# Fitting a helical minibinder to shikimate kinase

A surface that mixes exposed aromatic rings with charges of both signs poses a chemical problem: a binder has to cover the rings while giving each buried polar group a partner. This site on shikimate kinase from Propionibacteriales was such a surface, and the binder was a three-helix protein of 63 residues.

Target sequence: MGLVYLTGSSGVGKTTVGGELRRRGYLVYDVDGLARWFHNVSGVEVSMPAERDDAWFADYTYRLPVETVRRIAQEVGDGVGFVCGTVGNDGEIWELFDAVVSLSVDAGTLRRRLVGRAGAFGSSGDELERVLAWHARVDVDNAGYGAVLVDATGPVAEVADAVERIAVSC

Starting binder: SEFERDLDLVLQSFARMSPERAFRKFQAYLEYWARRADDAEEVERMYAEGYRRFFDFMDRRDQ

Predicted starting complex, target first:
């Protein structure tokens, strides 16, 4: 039983799977509701200013605080809980979880989802192939850091079943 | 829009960042904007435009 980080590339279904796990009665925390903007060096938390430039985005990162993950771990206790999403400081928080699950979508399914979008990919197969390659690279990197890859192509209930099996066995 | 303006600024912040780190941070920012979108059509446009602009920027940066 433990605290699981449910992550993966954009668009793989992290929020949808997290919602199903919450419906099943698990504690589920969405990073977007918990992450904040911090200065990279001083660590000072800020609100995103109305006036901002490229220097601001170079100096500040959208991060999930280590202290927040520790608080969540205590709230979960000896039960099972999930933190879902992607943040700019994955490397700082990865080791705080009992397991990391990285959702992946097969290239064929991702291609179908992306080809159907208006205009943006319709004129360049190279652009689509680059997106697919980068999604695959994220999957490889996450696995290299010790994440369990879970195929998120199928029905959300089946994906949640797989994630749940991992979570209860840690 | 704020998305379109922020996109350009965020990309400039990647000027000296490794491609892997830039892509990971970019995905986090893209999800941040998508969560605040008004409807599903806007989300689709954000993902499509975001990836296109990211790869264009990274290509030009590396020349």
């Amino acid at each position: 039983m433990g605290l699981v980080y449910l992550t993966g590339s954009s668009g793989v279904g992290k929020t949808t799977v997290g919602g199903e796990l919450r419906r099943r009665g698990y504690l589920v925390y969405d990073v977007d509701g918990l992450a904040r903007w911090f200065h990279n060096v001083s660590g000072v938390e800020v609100s995103m200013p109305a006036e901002r430039d490229d220097a601001w985005f170079a100096d500040y990162t959208y991060r999930l605080p280590v202290e927040t993950v520790r608080r969540i771990a205590q709230e979960v206790g000896d039960g099972v809980g999930f933190v879902c999403g992607t943040v700019g400081n994955d490397g700082e928080i990865w080791e705080l979880f009992d397991a990391v699950v990285s959702l992946s979508v097969d290239a064929g399914t991702l291609r179908r989802r992306l080809v159907g979008r208006a205009g943006a990919f319709g004129s360049s197969g190279d652009e689509l192939e680059r997106v697919l390659a980068w999604h695959a690279r994220v999957d490889v990197d996450n696995a290299g850091y010790g994440a369990v890859l879970v195929d998120a192509t199928g029905p959300v209930a089946e994906v949640a079943d797989a994630v749940e099996r991992i979570a209860v066995s840690c | 829009s704020e998305f379109e303006r922020d996109l350009d600024l965020v990309l400039q912040s990647f000027a000296r960042m490794s491609p892997e780190r830039a892509f990971r941070k970019f995905q986090a920012y893209l999800e941040y904007w998508a969560r605040r979108a008004d409807d599903a059509e806007e989300v689709e446009r954000m993902y499509a435009e975001g990836y296109r602009r990211f790869f264009d920027f990274m290509d030009r940066r590396d020349q």

All structures and changes in binding were predicted by computation, and none was confirmed by measurement. Each mutant was made from the baseline, meaning the best binder so far.

## 1. p.Glu2Ala/p.Ser13Lys

Checked in silico, p.Glu2Ala/p.Ser13Lys looked like a large downgrade. On the binder's first helix, Glu2 had formed a salt bridge with target Arg52, and Ser13 had rested against target Phe57 and Ala58. The mutant could not be placed reliably, so its contacts were unknown. Alanine cannot pair with a charge, and lysine may have been too long for the serine's space.

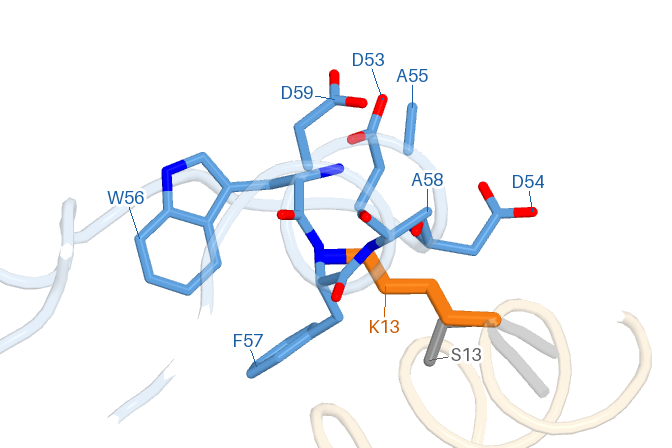
The p.Ser13Lys mutation laid onto the earlier pose near target Phe57 and Ala58, with the old side chain gray, the new one orange and target residues blue. Dashes in these pictures mark polar contacts in a single prediction; some don't hold up in repeat predictions, and the text doesn't count them.

## 2. p.Lys25Ile/p.Tyr32Gln

The prediction classed p.Lys25Ile/p.Tyr32Gln as affinity-reducing. On the binder's second helix, Lys25 had hydrogen-bonded to target Thr61, while Tyr32 had lain against target Trp37, Met48 and Tyr62. No trustworthy complex emerged. Isoleucine's side chain cannot donate a hydrogen bond and glutamine lacks a broad aromatic face, so either change could have been responsible.

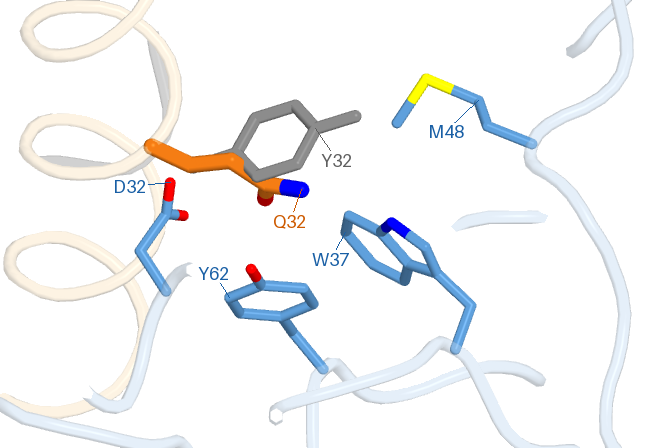
The p.Tyr32Gln mutation overlaid on the earlier pose, with target Trp37, Met48 and Tyr62.

## 3. p.Glu31Arg/p.Phe55Lys

Once p.Glu31Arg/p.Phe55Lys was introduced, the modelled interaction weakened sharply. Binder Glu31, on the second helix, had hydrogen-bonded to target Ser10 and paired with target Lys14. Binder Phe55, on the third, had covered target Arg130, Val131 and Trp134. The new binding geometry was uncertain, but both mutations plausibly brought positive charge toward positive neighbours.

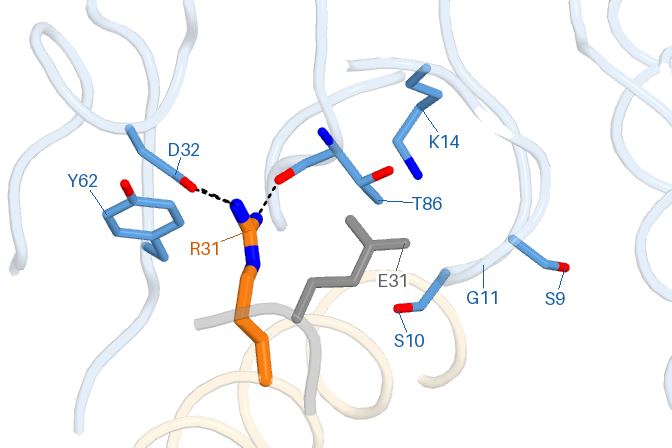
The p.Glu31Arg mutation with target Ser10, Lys14 and Asp32.

## 4. p.Glu20Asp/p.Ala40Asp

With p.Glu20Asp/p.Ala40Asp, the complex was predicted to form more readily, and this mutant became the baseline. On the binder's second helix, Glu20 had only grazed target Arg137 and Asp141, and Asp20 sat near the latter's like charge. Position 40, on the third helix, had no lasting target contact before or after.

These local contacts did not explain the gain. Elsewhere, binder Lys25 acquired a hydrogen bond to the backbone of target Phe57, and binder Tyr51 reached target Trp134, perhaps reflecting a small shift in seating.

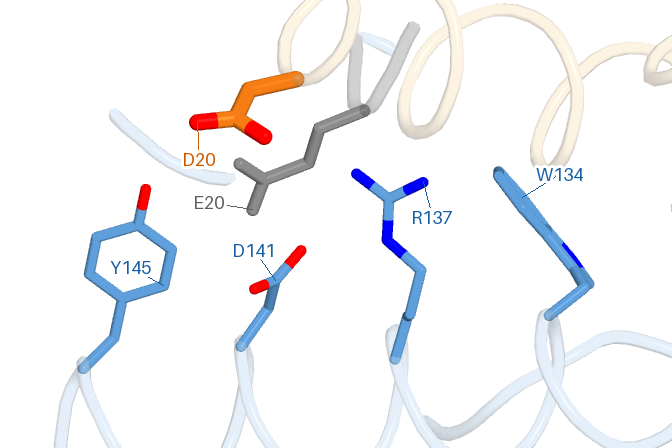
The p.Glu20Asp mutation with target Arg137 and Asp141.

## 5. p.Tyr29Gln/p.Tyr32Asp

The p.Tyr29Gln/p.Tyr32Asp mutations made predicted binding weaker. On the binder's second helix, Tyr29 had pressed against target Trp37 and Phe57, which Gln29 only brushed. Binder Asp32 kept just a glancing contact with target Tyr62, giving up the Trp37 and Met48 contacts. Binder Arg35 also switched its salt bridge from target Asp30 to target Asp32. Lost aromatic packing was a likely cause, although neither ring was tested alone.

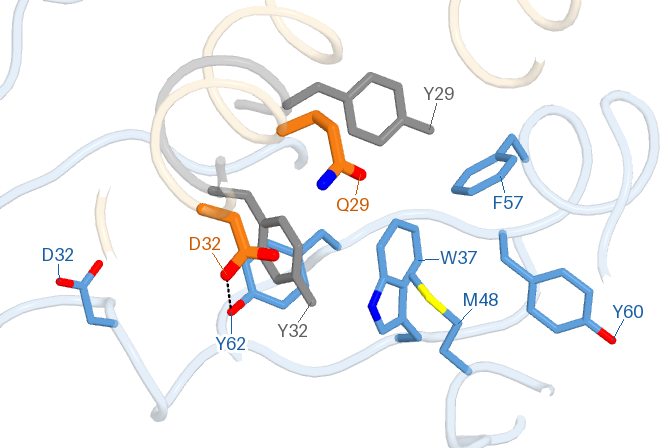
The p.Tyr29Gln/p.Tyr32Asp mutations with target Trp37, Met48, Phe57 and Tyr62.

## 6. p.Arg24Lys/p.Glu31Arg

The computed affinity of p.Arg24Lys/p.Glu31Arg trailed that of the baseline. On the binder's second helix, Lys24 preserved the salt bridge to target Asp90 but lost arginine's contact with target Tyr145. Binder Arg31 found a partner in target Asp32, yet faced the like charge of target Lys14, and binder Arg36 lost its own bridge to Asp32. The new ion pair apparently did not repay what it disturbed.

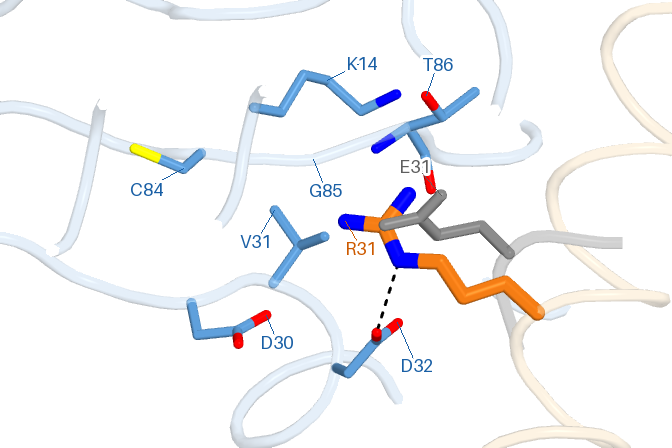
The p.Glu31Arg mutation with target Lys14, Asp30 and Asp32.

## 7. p.Leu9Val/p.Leu30Met

In silico, p.Leu9Val/p.Leu30Met looked like a wash and was not kept. On the binder's first helix, Val9 retained leucine's contacts with target Asp53 and Phe57 and added Asp54. On the second, position 30 hardly reached target Ser10 with either side chain. Both swaps preserved nonpolar character, consistent with the flat result.

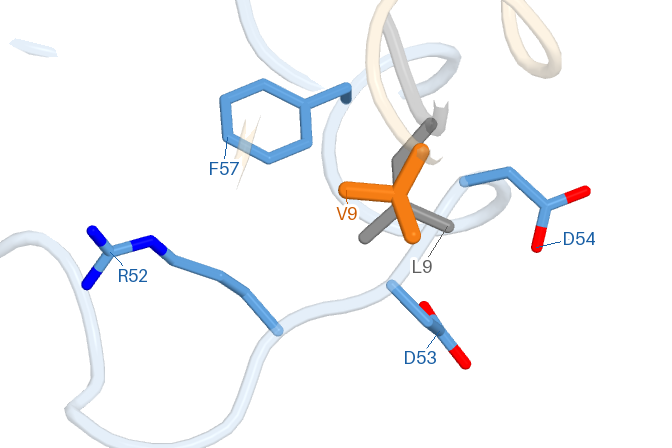
The p.Leu9Val mutation with target Asp53, Asp54 and Phe57.

## 8. p.Phe23Ile/p.Lys25Phe

The p.Phe23Ile/p.Lys25Phe mutant was predicted to be affinity-reducing. On the binder's second helix, Ile23 still met target Trp134 and also touched Arg137. Binder Phe25 lay against target Trp37, Phe57 and Thr61, but lysine's hydrogen bond to the Phe57 backbone was gone, as was a salt bridge between binder Glu44 and target Arg117. The added packing may have been a poor trade for those polar interactions.

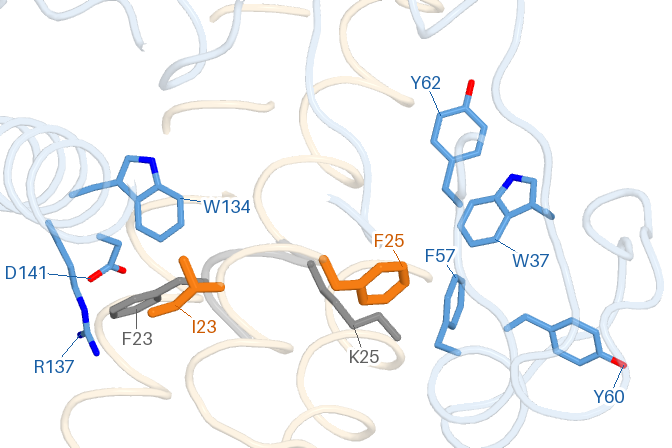
The p.Phe23Ile/p.Lys25Phe mutations with target Trp37, Phe57, Trp134 and Arg137.

## 9. p.Val10Leu

Once p.Val10Leu was introduced, the modelled interaction strengthened greatly, and the mutation joined the baseline. Both side chains touched target Phe57 from the first helix, but leucine reaches farther and favors helices more than valine does, so it may have improved fit or helix stability. Binder Leu9, Pro19 and Phe23 gained contacts with target Asp54, Trp134 and His135, respectively, while some third-helix contacts lapsed. Here the credit belonged to a single mutation.

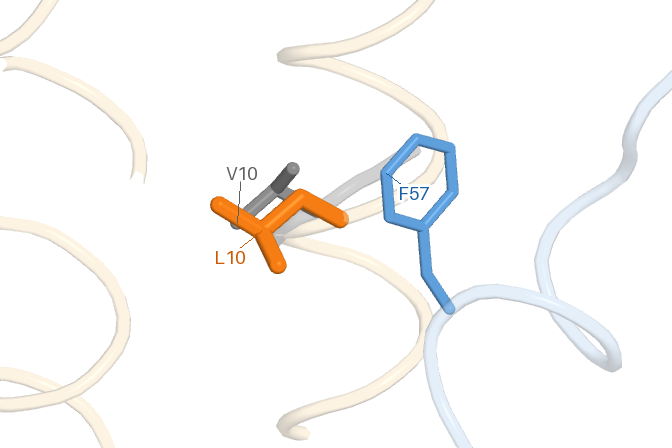
The p.Val10Leu mutation with target Phe57.

## 10. p.Asp6Asn/p.Glu44Lys

With p.Asp6Asn/p.Glu44Lys, the complex was expected to form far less readily. On the binder's first helix, Asp6 had paired with target Arg52 and touched Phe57. On the third, Glu44 had lain against target Val115 and Gly116. The mutant had no dependable docked structure. Neutral asparagine would forfeit the salt bridge, and lysine might have been repelled by nearby target Arg117.

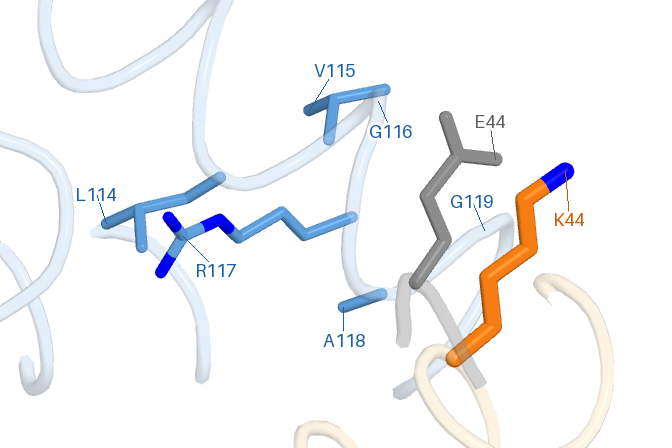
The p.Glu44Lys mutation with target Val115, Gly116 and Arg117.

## 11. p.Tyr29Glu/p.Tyr51Met

The p.Tyr29Glu/p.Tyr51Met mutations made predicted binding much stronger, and both were carried forward. Binder Glu29 kept tyrosine's packing against target Trp37 and Tyr62, let go of Phe57, and hydrogen-bonded to the backbone of Tyr62 instead of Tyr60. A carboxylate is well suited to accepting such a bond.

On the binder's third helix, Tyr51 had touched target Leu114, Phe121 and Val131 and hydrogen-bonded to His135. Flexible Met51 settled against target Val131, Trp134 and His135. Binder Lys25 also gained a bond to the backbone of target Tyr60, and binder Phe26 reached target Trp134. Either mutation, or both, could have driven the gain.

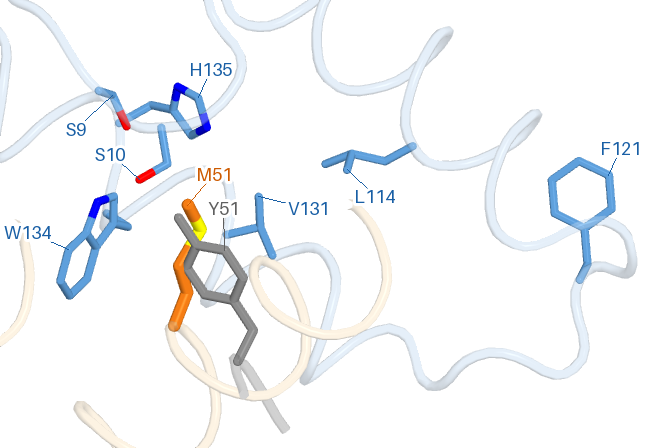
The p.Tyr51Met mutation with target Phe121, Val131, Trp134 and His135.

## 12. p.Glu44Asp

The computed affinity of p.Glu44Asp roughly equalled that of the baseline, which stayed in place. The shorter acid kept its contact with target Arg117 and added a salt bridge to it, while binder Tyr47 and Met51 lost touch with target Gly11 and His135, respectively. These changes may have cancelled, and salt bridges often add little when water competes for the charges.

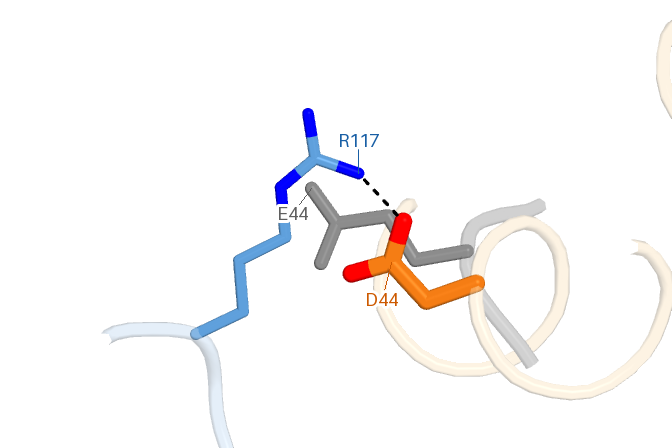
The p.Glu44Asp mutation with target Arg117.

## 13. p.Glu31Asp/p.Arg35Lys

Checked computationally, p.Glu31Asp/p.Arg35Lys looked about level with the baseline and was not adopted. On the binder's second helix, Asp31 maintained the bonds to target Ser10 and Lys14 and added a hydrogen bond to Thr86. Binder Lys35, like arginine, paired with target Asp30 and touched Asp32. Charge seemed to matter more here than exact length.

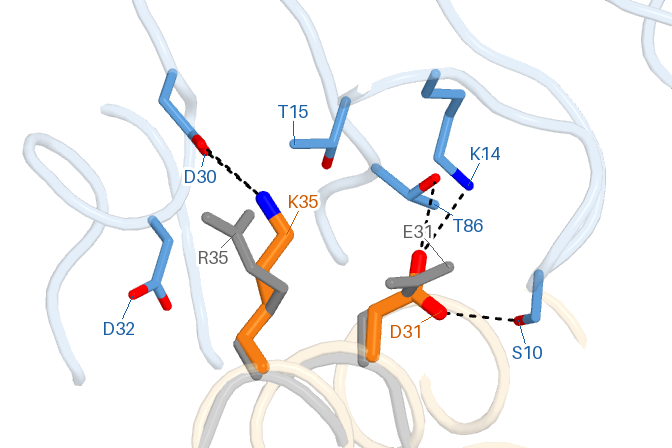
The p.Glu31Asp/p.Arg35Lys mutations with target Ser10, Lys14, Asp30 and Asp32.

## 14. p.Glu29Thr/p.Phe54Glu

Modelling classed p.Glu29Thr/p.Phe54Glu as affinity-reducing. Binder Thr29 still touched target Trp37 but lost both the packing and the backbone bond with Tyr62, perhaps for lack of reach. On the binder's third helix, Glu54 stayed against target Trp134, putting a charge where phenylalanine had offered a nonpolar ring. New contacts, including a salt bridge from binder Arg16 to target Asp54, evidently did not compensate.

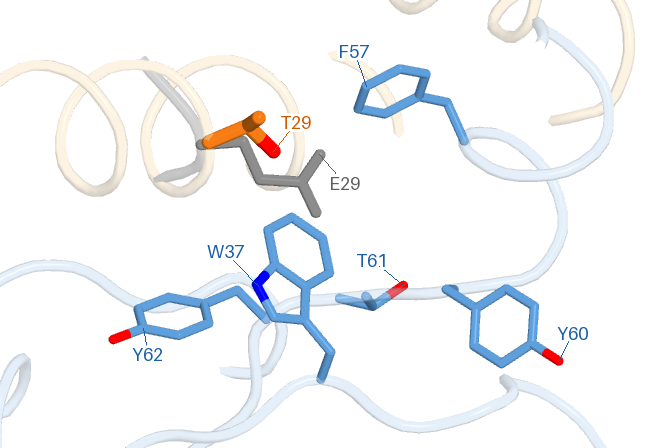
The p.Glu29Thr mutation with target Trp37 and Tyr62.

## 15. p.Ala28Leu/p.Arg36Leu

Once p.Ala28Leu/p.Arg36Leu was introduced, the predicted interaction weakened greatly. On the binder's second helix, Ala28 had sat against target Thr86 and Val87, and Leu28 extended to Gly88 as well. Binder Leu36 lost arginine's salt bridge to target Asp32 and found no stable contact. Binder Gln27, Glu29 and Met51 also shed contacts, so crowding at position 28 may have compounded the missing charge.

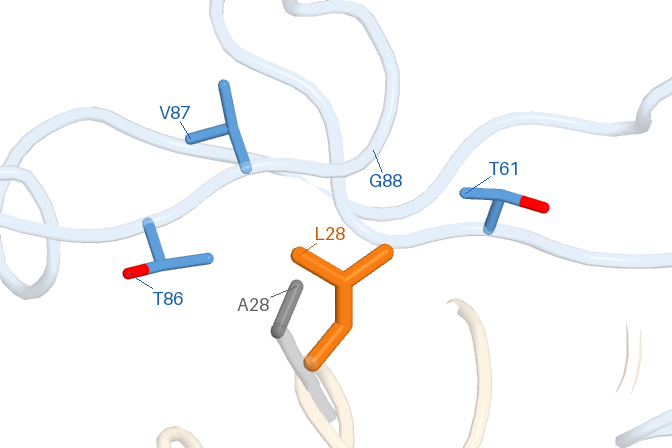
The p.Ala28Leu mutation with target Thr86, Val87 and Gly88.

## 16. p.Lys25Tyr/p.Phe26Trp

With p.Lys25Tyr/p.Phe26Trp, the complex was predicted to form far less readily. Binder Lys25 had hydrogen-bonded to target Thr61 and the backbones of Phe57 and Tyr60, while its neighbour Phe26 had leaned on target Trp134. No reliable arrangement was found for the mutant. Tyrosine probably could not reproduce lysine's bonding network, and tryptophan may have been too bulky.

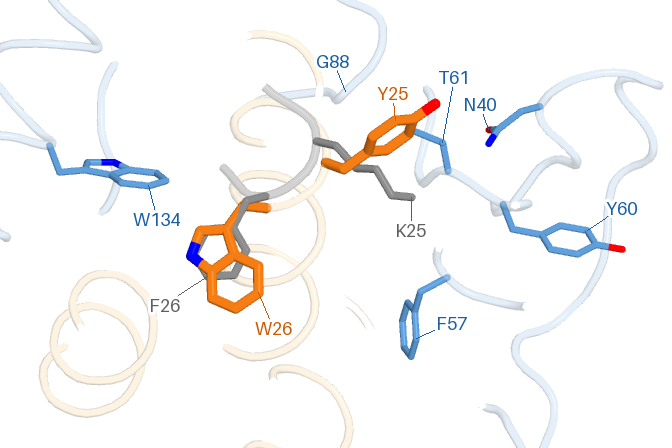
The p.Lys25Tyr/p.Phe26Trp mutations laid onto the earlier pose, with target Phe57, Tyr60, Thr61 and Trp134.

## The best design and what the target favored

The best design was mutant 11, which carried p.Val10Leu/p.Glu20Asp/p.Tyr29Glu/p.Ala40Asp/p.Tyr51Met. It was predicted to bind far better than the start, with a confidently modelled interface.

Final binder: SEFERDLDLLLQSFARMSPDRAFRKFQAELEYWARRADDDEEVERMYAEGMRRFFDFMDRRDQ

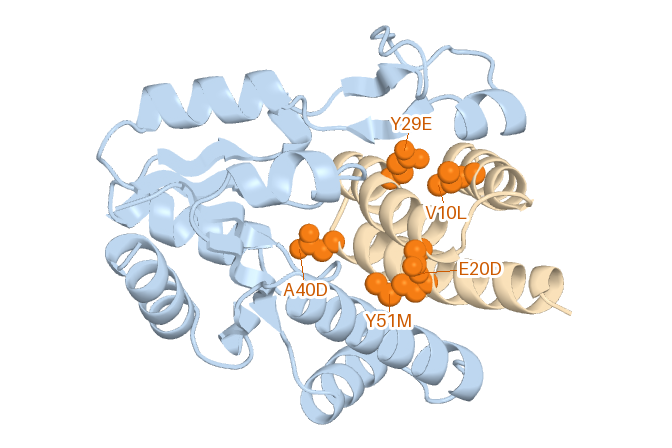
The whole final complex, with the target pale blue, the binder pale orange and side chains that differ from the start as orange spheres.

The predictions favored nonpolar cover for the target's aromatic patches. Leucine at binder position 10, against target Phe57, had the clearest support. The best design also placed Tyr32 against target Trp37, Met48 and Tyr62, and gathered Phe23, Phe26, Met51, Phe54 and Phe55 around target Trp134.

Among polar binder residues, the predictions favored Lys25 and Glu29 for bonding to the target backbone, acids at positions 2 and 6 facing target Arg52, an acid at 31 facing target Lys14, and bases at 35 and 36 facing target Asp30 and Asp32. These preferences came from paired mutations and were therefore less certain. Conservative swaps at binder positions 9, 30, 31, 35 and 44 were tolerated.

The changes to avoid, with the same caution, were reversing the charge at binder position 31 or 44, neutralizing 2, 6 or 36, replacing Lys25 with a hydrophobic or aromatic residue, enlarging 13 or 28, and exchanging the rings at 32, 54 or 55 for polar side chains.